# A nanobody interface on the KH-like domain of Der

The target was the KH-like domain of Der, a GTPase involved in ribosome assembly, from Leptothrix cholodnii. The site comprised a helical stretch near the domain's N-terminus and the neighbouring strands.

Target sequence: RKLPTPQLTRLLLEAVEYQQPKRAGAVRPKLRYAHQGGQNPPIIVIHGNAVEHVTEVYKRYLEARFREHFKLVGTPMRIELRASH

Starting nanobody: EVQLVESGGGVVQPGGSLRLSCAASGFTFGPIYMYWYRQAAGIERELIARILSERFTKYVDSVKGRFTISRDNSENTMYLQMNSLRAEDTGLYYCAAELLDDDEYPIKEYWGQGTLVTVSS

Predicted structure:
């Protein structure tokens, strides 16, 4: 129900190690950490640099990884990307 | 009171092996990244290996194929298996870990005090 920030961040970073987001020209998005932004439905907020270049395909990849780990099959879940400074 | 305590250092001949350990304690959630660094006399501390969780490892080129980082989260212990040791591997070896507090950023970094490895011919 509650998703701890260290666990979300670990899963995010593992997902990036498996498959990095695509480069946009000379810039590659960097996803830095994740935390929960809501519970019904679960909202996972991911902070990073150049996040506007993350593709919808890559967002779906991240959703699938989180959904599988937390056993949220059939449960709505959303990912929000936010720029961090 | 997060603590990292290294052990396993010592004196070994070239071509020999050592296994370093880093026991970690004092946290609610385990570290995300853990690292081995080394520092030879007159040189800046150098990252030599990194592990994410128990799975994703990276090494600097000078130790690839000779050193293996591993981690047992149930024991909260990280290891560095060092094989085919050379004189240039001599130095003080540090364990480091990155943790997050729940609901806080930035990541906090913690360090051990180091364990000395001497490779002498």

Every structure and binding outcome here was computed, not measured. Each chain was numbered sequentially, without an antibody scheme. Each mutant was built on the best design so far, called the parent sequence, and replaced it only if predicted to bind better.

## The three CDR loops along the helix

The first mutant was Y33I + D102E. Binder Y33 (CDR1) had rested against target L13, while D102 (CDR3) had grazed target P4, T5 and P6. Basically, the pair pushed predicted binding downward. No reliable bound structure emerged; isoleucine may have covered L13 less well than the ring did.

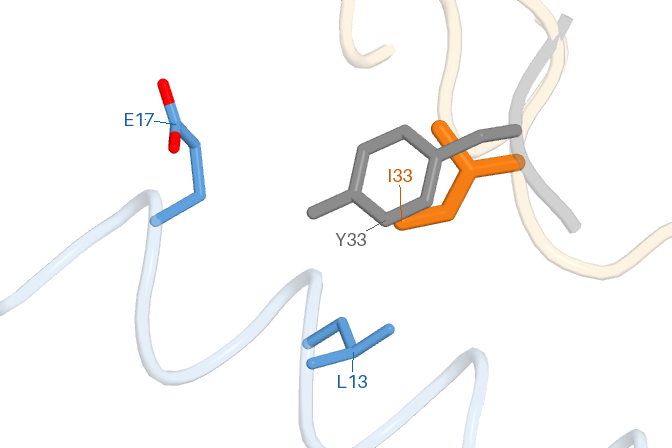
Y33I near target L13 and E17, with the old side chain gray, the new one orange and target residues blue. Only one of the repeated predictions is pictured each time, with dashes for its possible hydrogen bonds; the text counts only contacts that most of the models share.

F29L + D102F + Y105K replaced a CDR1 ring lying against target P4 and P6, along with D102 and Y105, which had brushed target Y33. The predicted direction for binding was downward. The complex was too uncertain to blame any one swap.

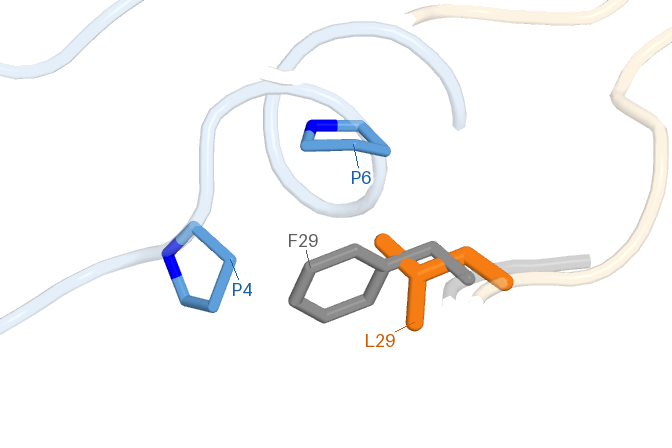
F29L beside target P4 and P6.

F29Y + R50K + Y105W revisited both aromatic positions and changed R50 (CDR2), which had formed a salt bridge with target E17. Modelled affinity decreased relative to the parent sequence. Lysine kept the charge with less reach, but no dependable pose showed whether that mattered.

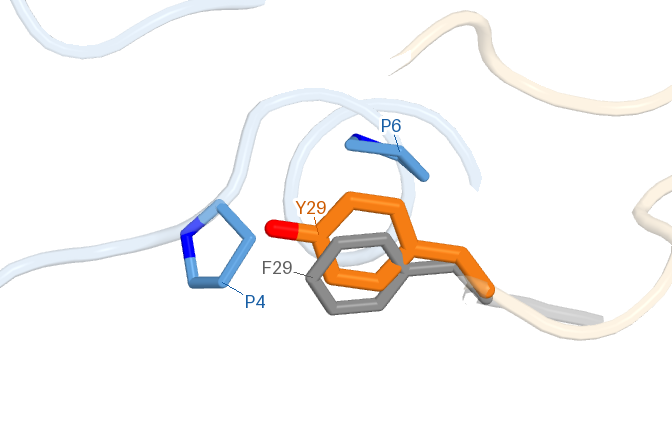
F29Y laid onto the parent's pose, near target P4 and P6.

F29H + S53G + L100H altered all three loops. Besides F29's proline contacts, S53 had hydrogen-bonded to target E14, and L100 had leaned on target T5, P6 and T9. The swaps lowered expected binding. Their contacts were unresolved, though polar histidines may have suited the proline patch poorly.

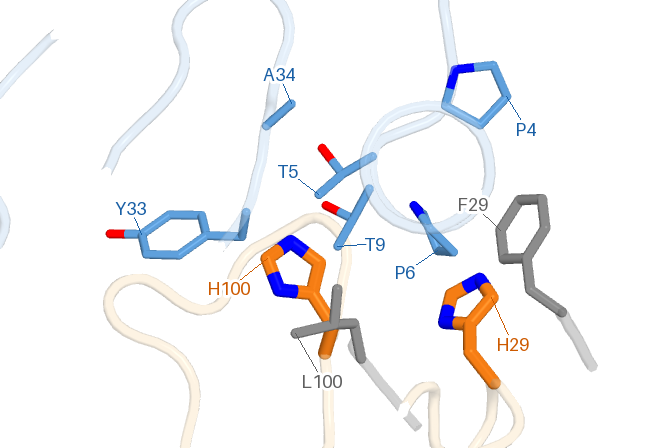
L100H and F29H around target P4, T5, P6 and T9.

L100I alone reshaped the CDR3 side chain that had touched target T5, P6 and T9. For binding, the computed direction was upward, and the swap entered the parent sequence. Isoleucine kept the contacts with T5 and T9, so branching nearer the backbone perhaps fitted this end of the helix better.

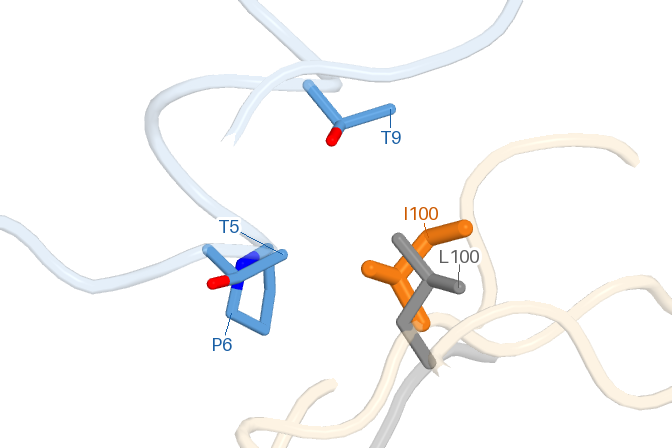
L100I beside target T5, P6 and T9.

## CDR3 and the surrounding helix contacts

K108I changed a CDR3 lysine that had made no consistent contact with the target. Predicted affinity fell below that of the parent sequence. The mutant could not be placed reliably, and the contacts did not explain the loss.

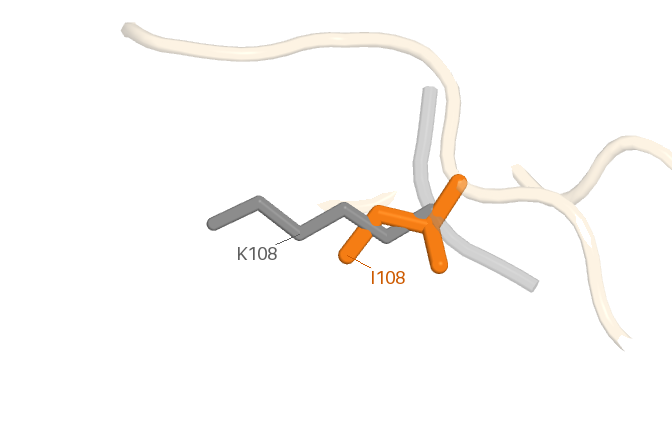
K108I, with no target residue close enough to draw.

F29R + I32T replaced two CDR1 side chains, the first against target P4 and P6, the second against target T9. In essence, this moved modelled binding downward. No clear pose remained, possibly because both swaps removed nonpolar surface from the interface.

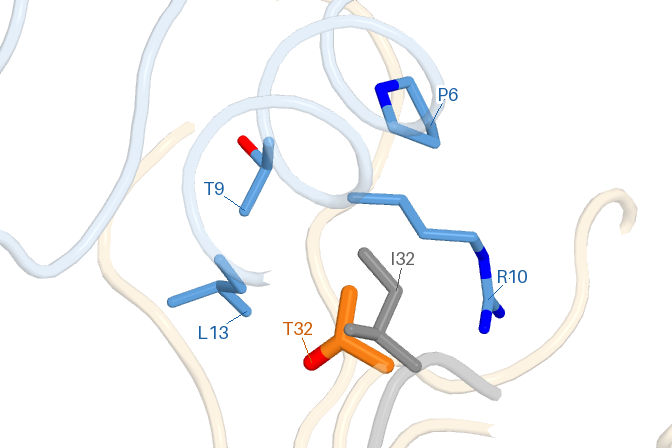
I32T near target P6, T9, R10 and L13.

Y33K + I100T + D102N changed residues that had, respectively, covered target L13, touched target T5 and T9, and hydrogen-bonded to the T5 backbone. The predicted direction was steeply downward. The geometry was uncertain, but making two packing residues more polar at once was a plausible cause.

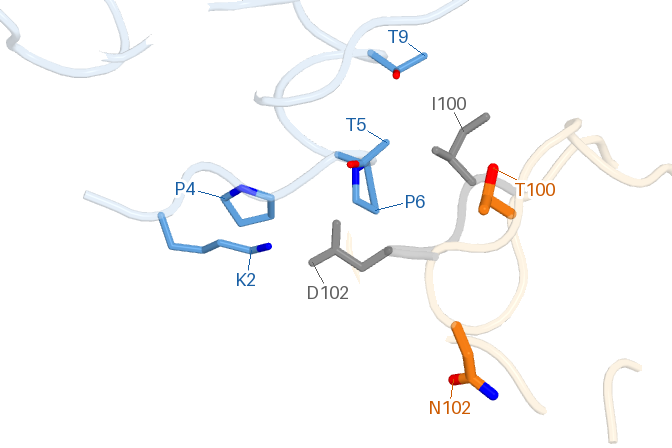
I100T and D102N laid onto the parent's pose, near target P4, T5, P6 and T9.

S53A + I100L removed the hydroxyl bonded to target E14 and restored leucine where I100 had met target T5 and T9. Computed affinity decreased against the parent sequence. The new contacts were unclear, and undoing L100I could have explained the decline without any cost from alanine.

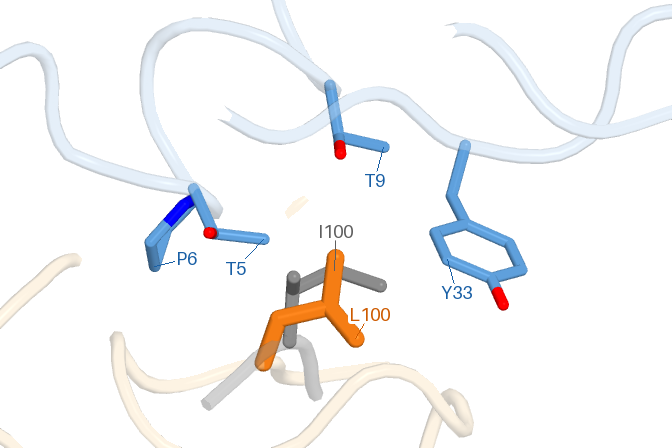
I100L near target T5, P6, T9 and Y33.

R50K + F56L altered CDR2, where R50 had paired with target E17 and F56 had lain across target E14, E17 and Y18. Together they drove predicted binding sharply downward. No trustworthy complex resulted; the smaller side chains may have weakened both the salt bridge and the adjacent packing.

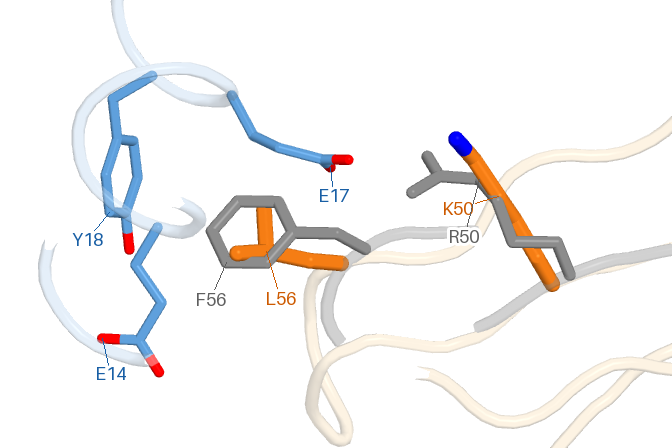
F56L and R50K beside target E14, E17 and Y18.

F29V changed only the ring that had contacted target P4 and P6. The expected effect on binding was downward. Valine's placement was unresolved, but prolines often stack against aromatic faces, and losing that face probably hurt.

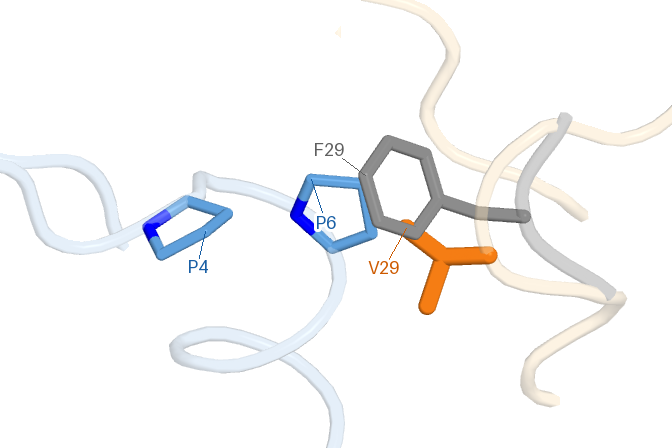
F29V beside target P4 and P6.

I100P + P106L + I107T stayed within CDR3. I100 had pressed on target T5 and T9, while P106 and I107 had skimmed target Y33 and R32, respectively. Modelled affinity dropped far below that of the parent sequence. The pose was unreliable, and adding one proline while removing another may have distorted the loop.

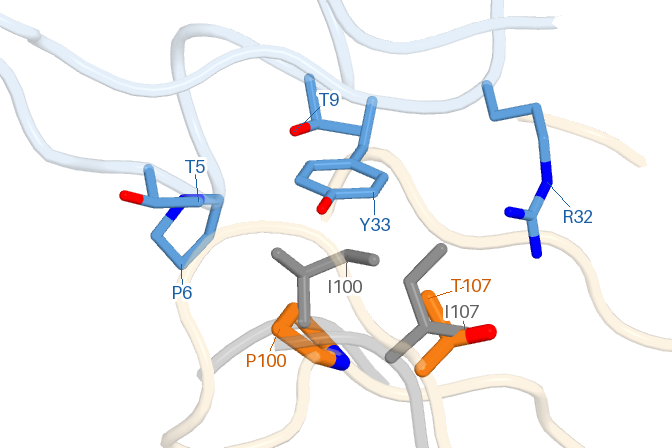
I100P and I107T laid onto the parent's pose, near target T5, P6, T9, R32 and Y33.

D102E + I107L + K108I also lay in CDR3. D102 had bonded to the target T5 backbone, I107 had grazed target R32, and K108 had lacked a steady partner. Basically, the trio pushed predicted binding upward, and all three were carried forward. E102 kept the backbone bond and reached target P4, while contacts at 107 and 108 were unchanged. The extra reach may have helped, but no mutant isolated it. K108I had been unfavorable alone, so it was either outweighed or dependent on its neighbours.

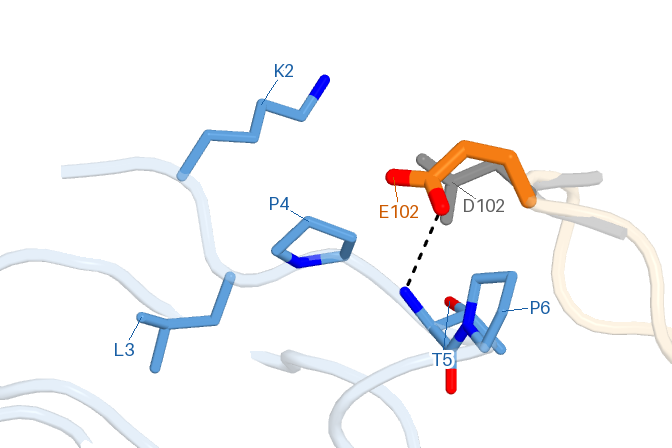
D102E beside target K2, L3, P4, T5 and P6.

## CDR1 facing target P6 and R10

F29Y + P106R changed residues that by then sat against target P6 and target Y33, respectively. The computed direction for binding was strongly upward, and both joined the parent sequence. Y29 stayed on P6, whereas R106 only brushed target Y33. The backbones of binder P31 and L52 gained hydrogen bonds to target R10, although framework R71 brought a like charge close to it and binder I100 lost target T9. The interface apparently resettled. Neither swap was isolated, and F29Y had earlier appeared in a losing combination.

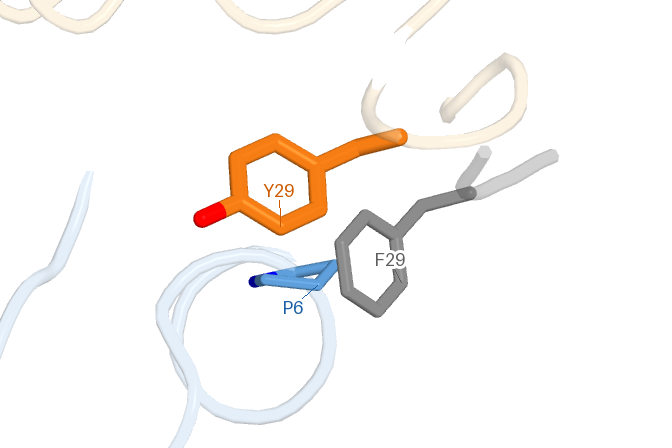
F29Y beside target P6.

I32Q replaced a side chain whose packing partner was now target P6. Predicted affinity increased over the parent sequence, and glutamine was kept. Q32 hydrogen-bonded to target R10 and the P6 backbone while lying against T9, R10 and L13. Binder Y33 gained a hydrogen bond to target E17 and contact with target R32. Binder L52 traded its bond to R10 for packing, and S53 lost its bond to target E14. Glutamine's flexible stem and polar tip probably suited this mixed surface.

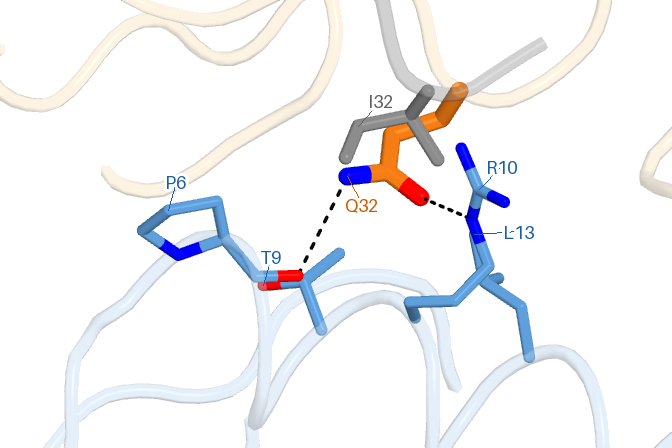
I32Q among target P6, T9, R10 and L13.

Q32V removed the side chain that had bonded to target P6 and R10 and covered T9 and L13. This sent modelled binding downward. Valine merely grazed R10 and L13, and binder L52 reverted from packing against R10 to a backbone bond. Valine apparently lacked both the reach and the hydrogen-bonding groups.

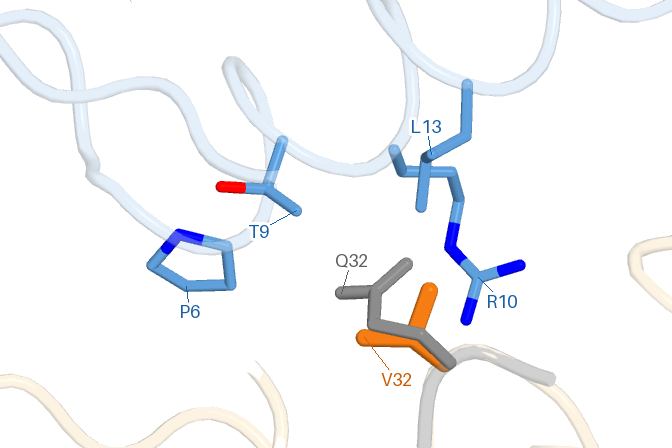
Q32V among target P6, T9, R10 and L13.

Q32W + S53R enlarged that same glutamine and a serine that by then scarcely met target E14. The predicted direction for binding was sharply downward. No credible pose emerged. Tryptophan may have crowded the helix, or arginine may have added unwelcome charge near target R10.

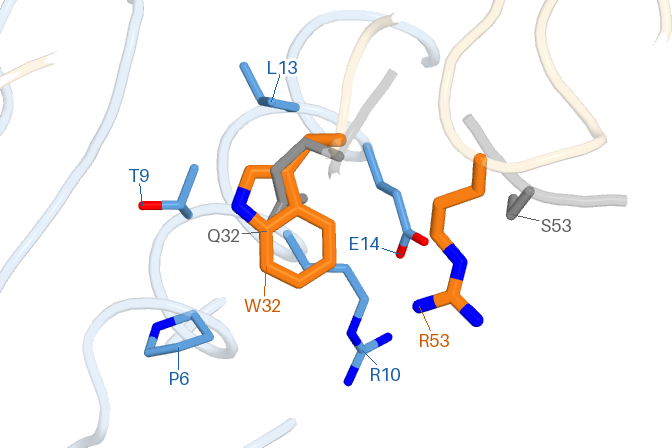
Q32W and S53R near target P6, T9, R10, L13 and E14.

## The whole interface

The best design carried F29Y + I32Q + L100I + D102E + P106R + I107L + K108I. It was predicted to bind far better than the starting nanobody, and its interface was modelled with confidence.

Final sequence: EVQLVESGGGVVQPGGSLRLSCAASGFTYGPQYMYWYRQAAGIERELIARILSERFTKYVDSVKGRFTISRDNSENTMYLQMNSLRAEDTGLYYCAAELIDEDEYRLIEYWGQGTLVTVSS

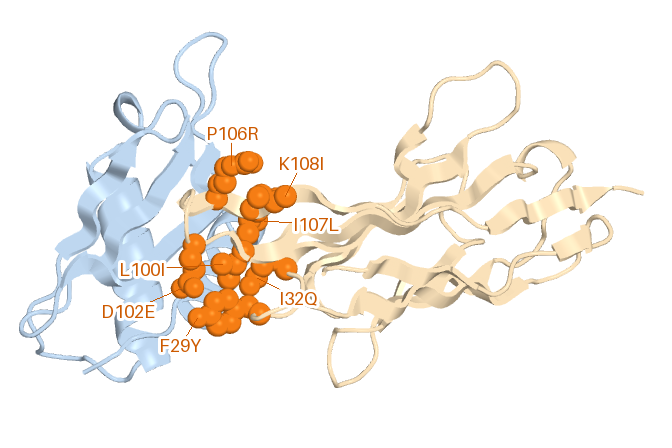
The final complex, with the target pale blue, the binder pale orange and side chains that differ from the start as orange spheres.

At the start of the target helix, the predictions favored an aromatic ring at binder position 29 against P6, and isoleucine at 100 against T5 and P6. At 32 they favored glutamine, which combined packing with hydrogen bonds around target R10, an arginine also held by the binder's P31 backbone and framework E75.

Farther along, the favored design retained binder Y33, L52 and F56 as aromatic or aliphatic cover for target L13, E14, E17 and Y18, with binder R50 pairing with E17. On the strands, binder E98 formed a salt bridge with target R32, and binder Y105 lay against target Y33, H35 and H47.

The predictions argued most directly against valine at 29 or 32. With less certainty, because the swaps came in groups, they disfavored other replacements for phenylalanine or tyrosine at 29, loss of the rings at 33 and 56, lysine at 50, tryptophan at 32, and polar residues or proline at 100.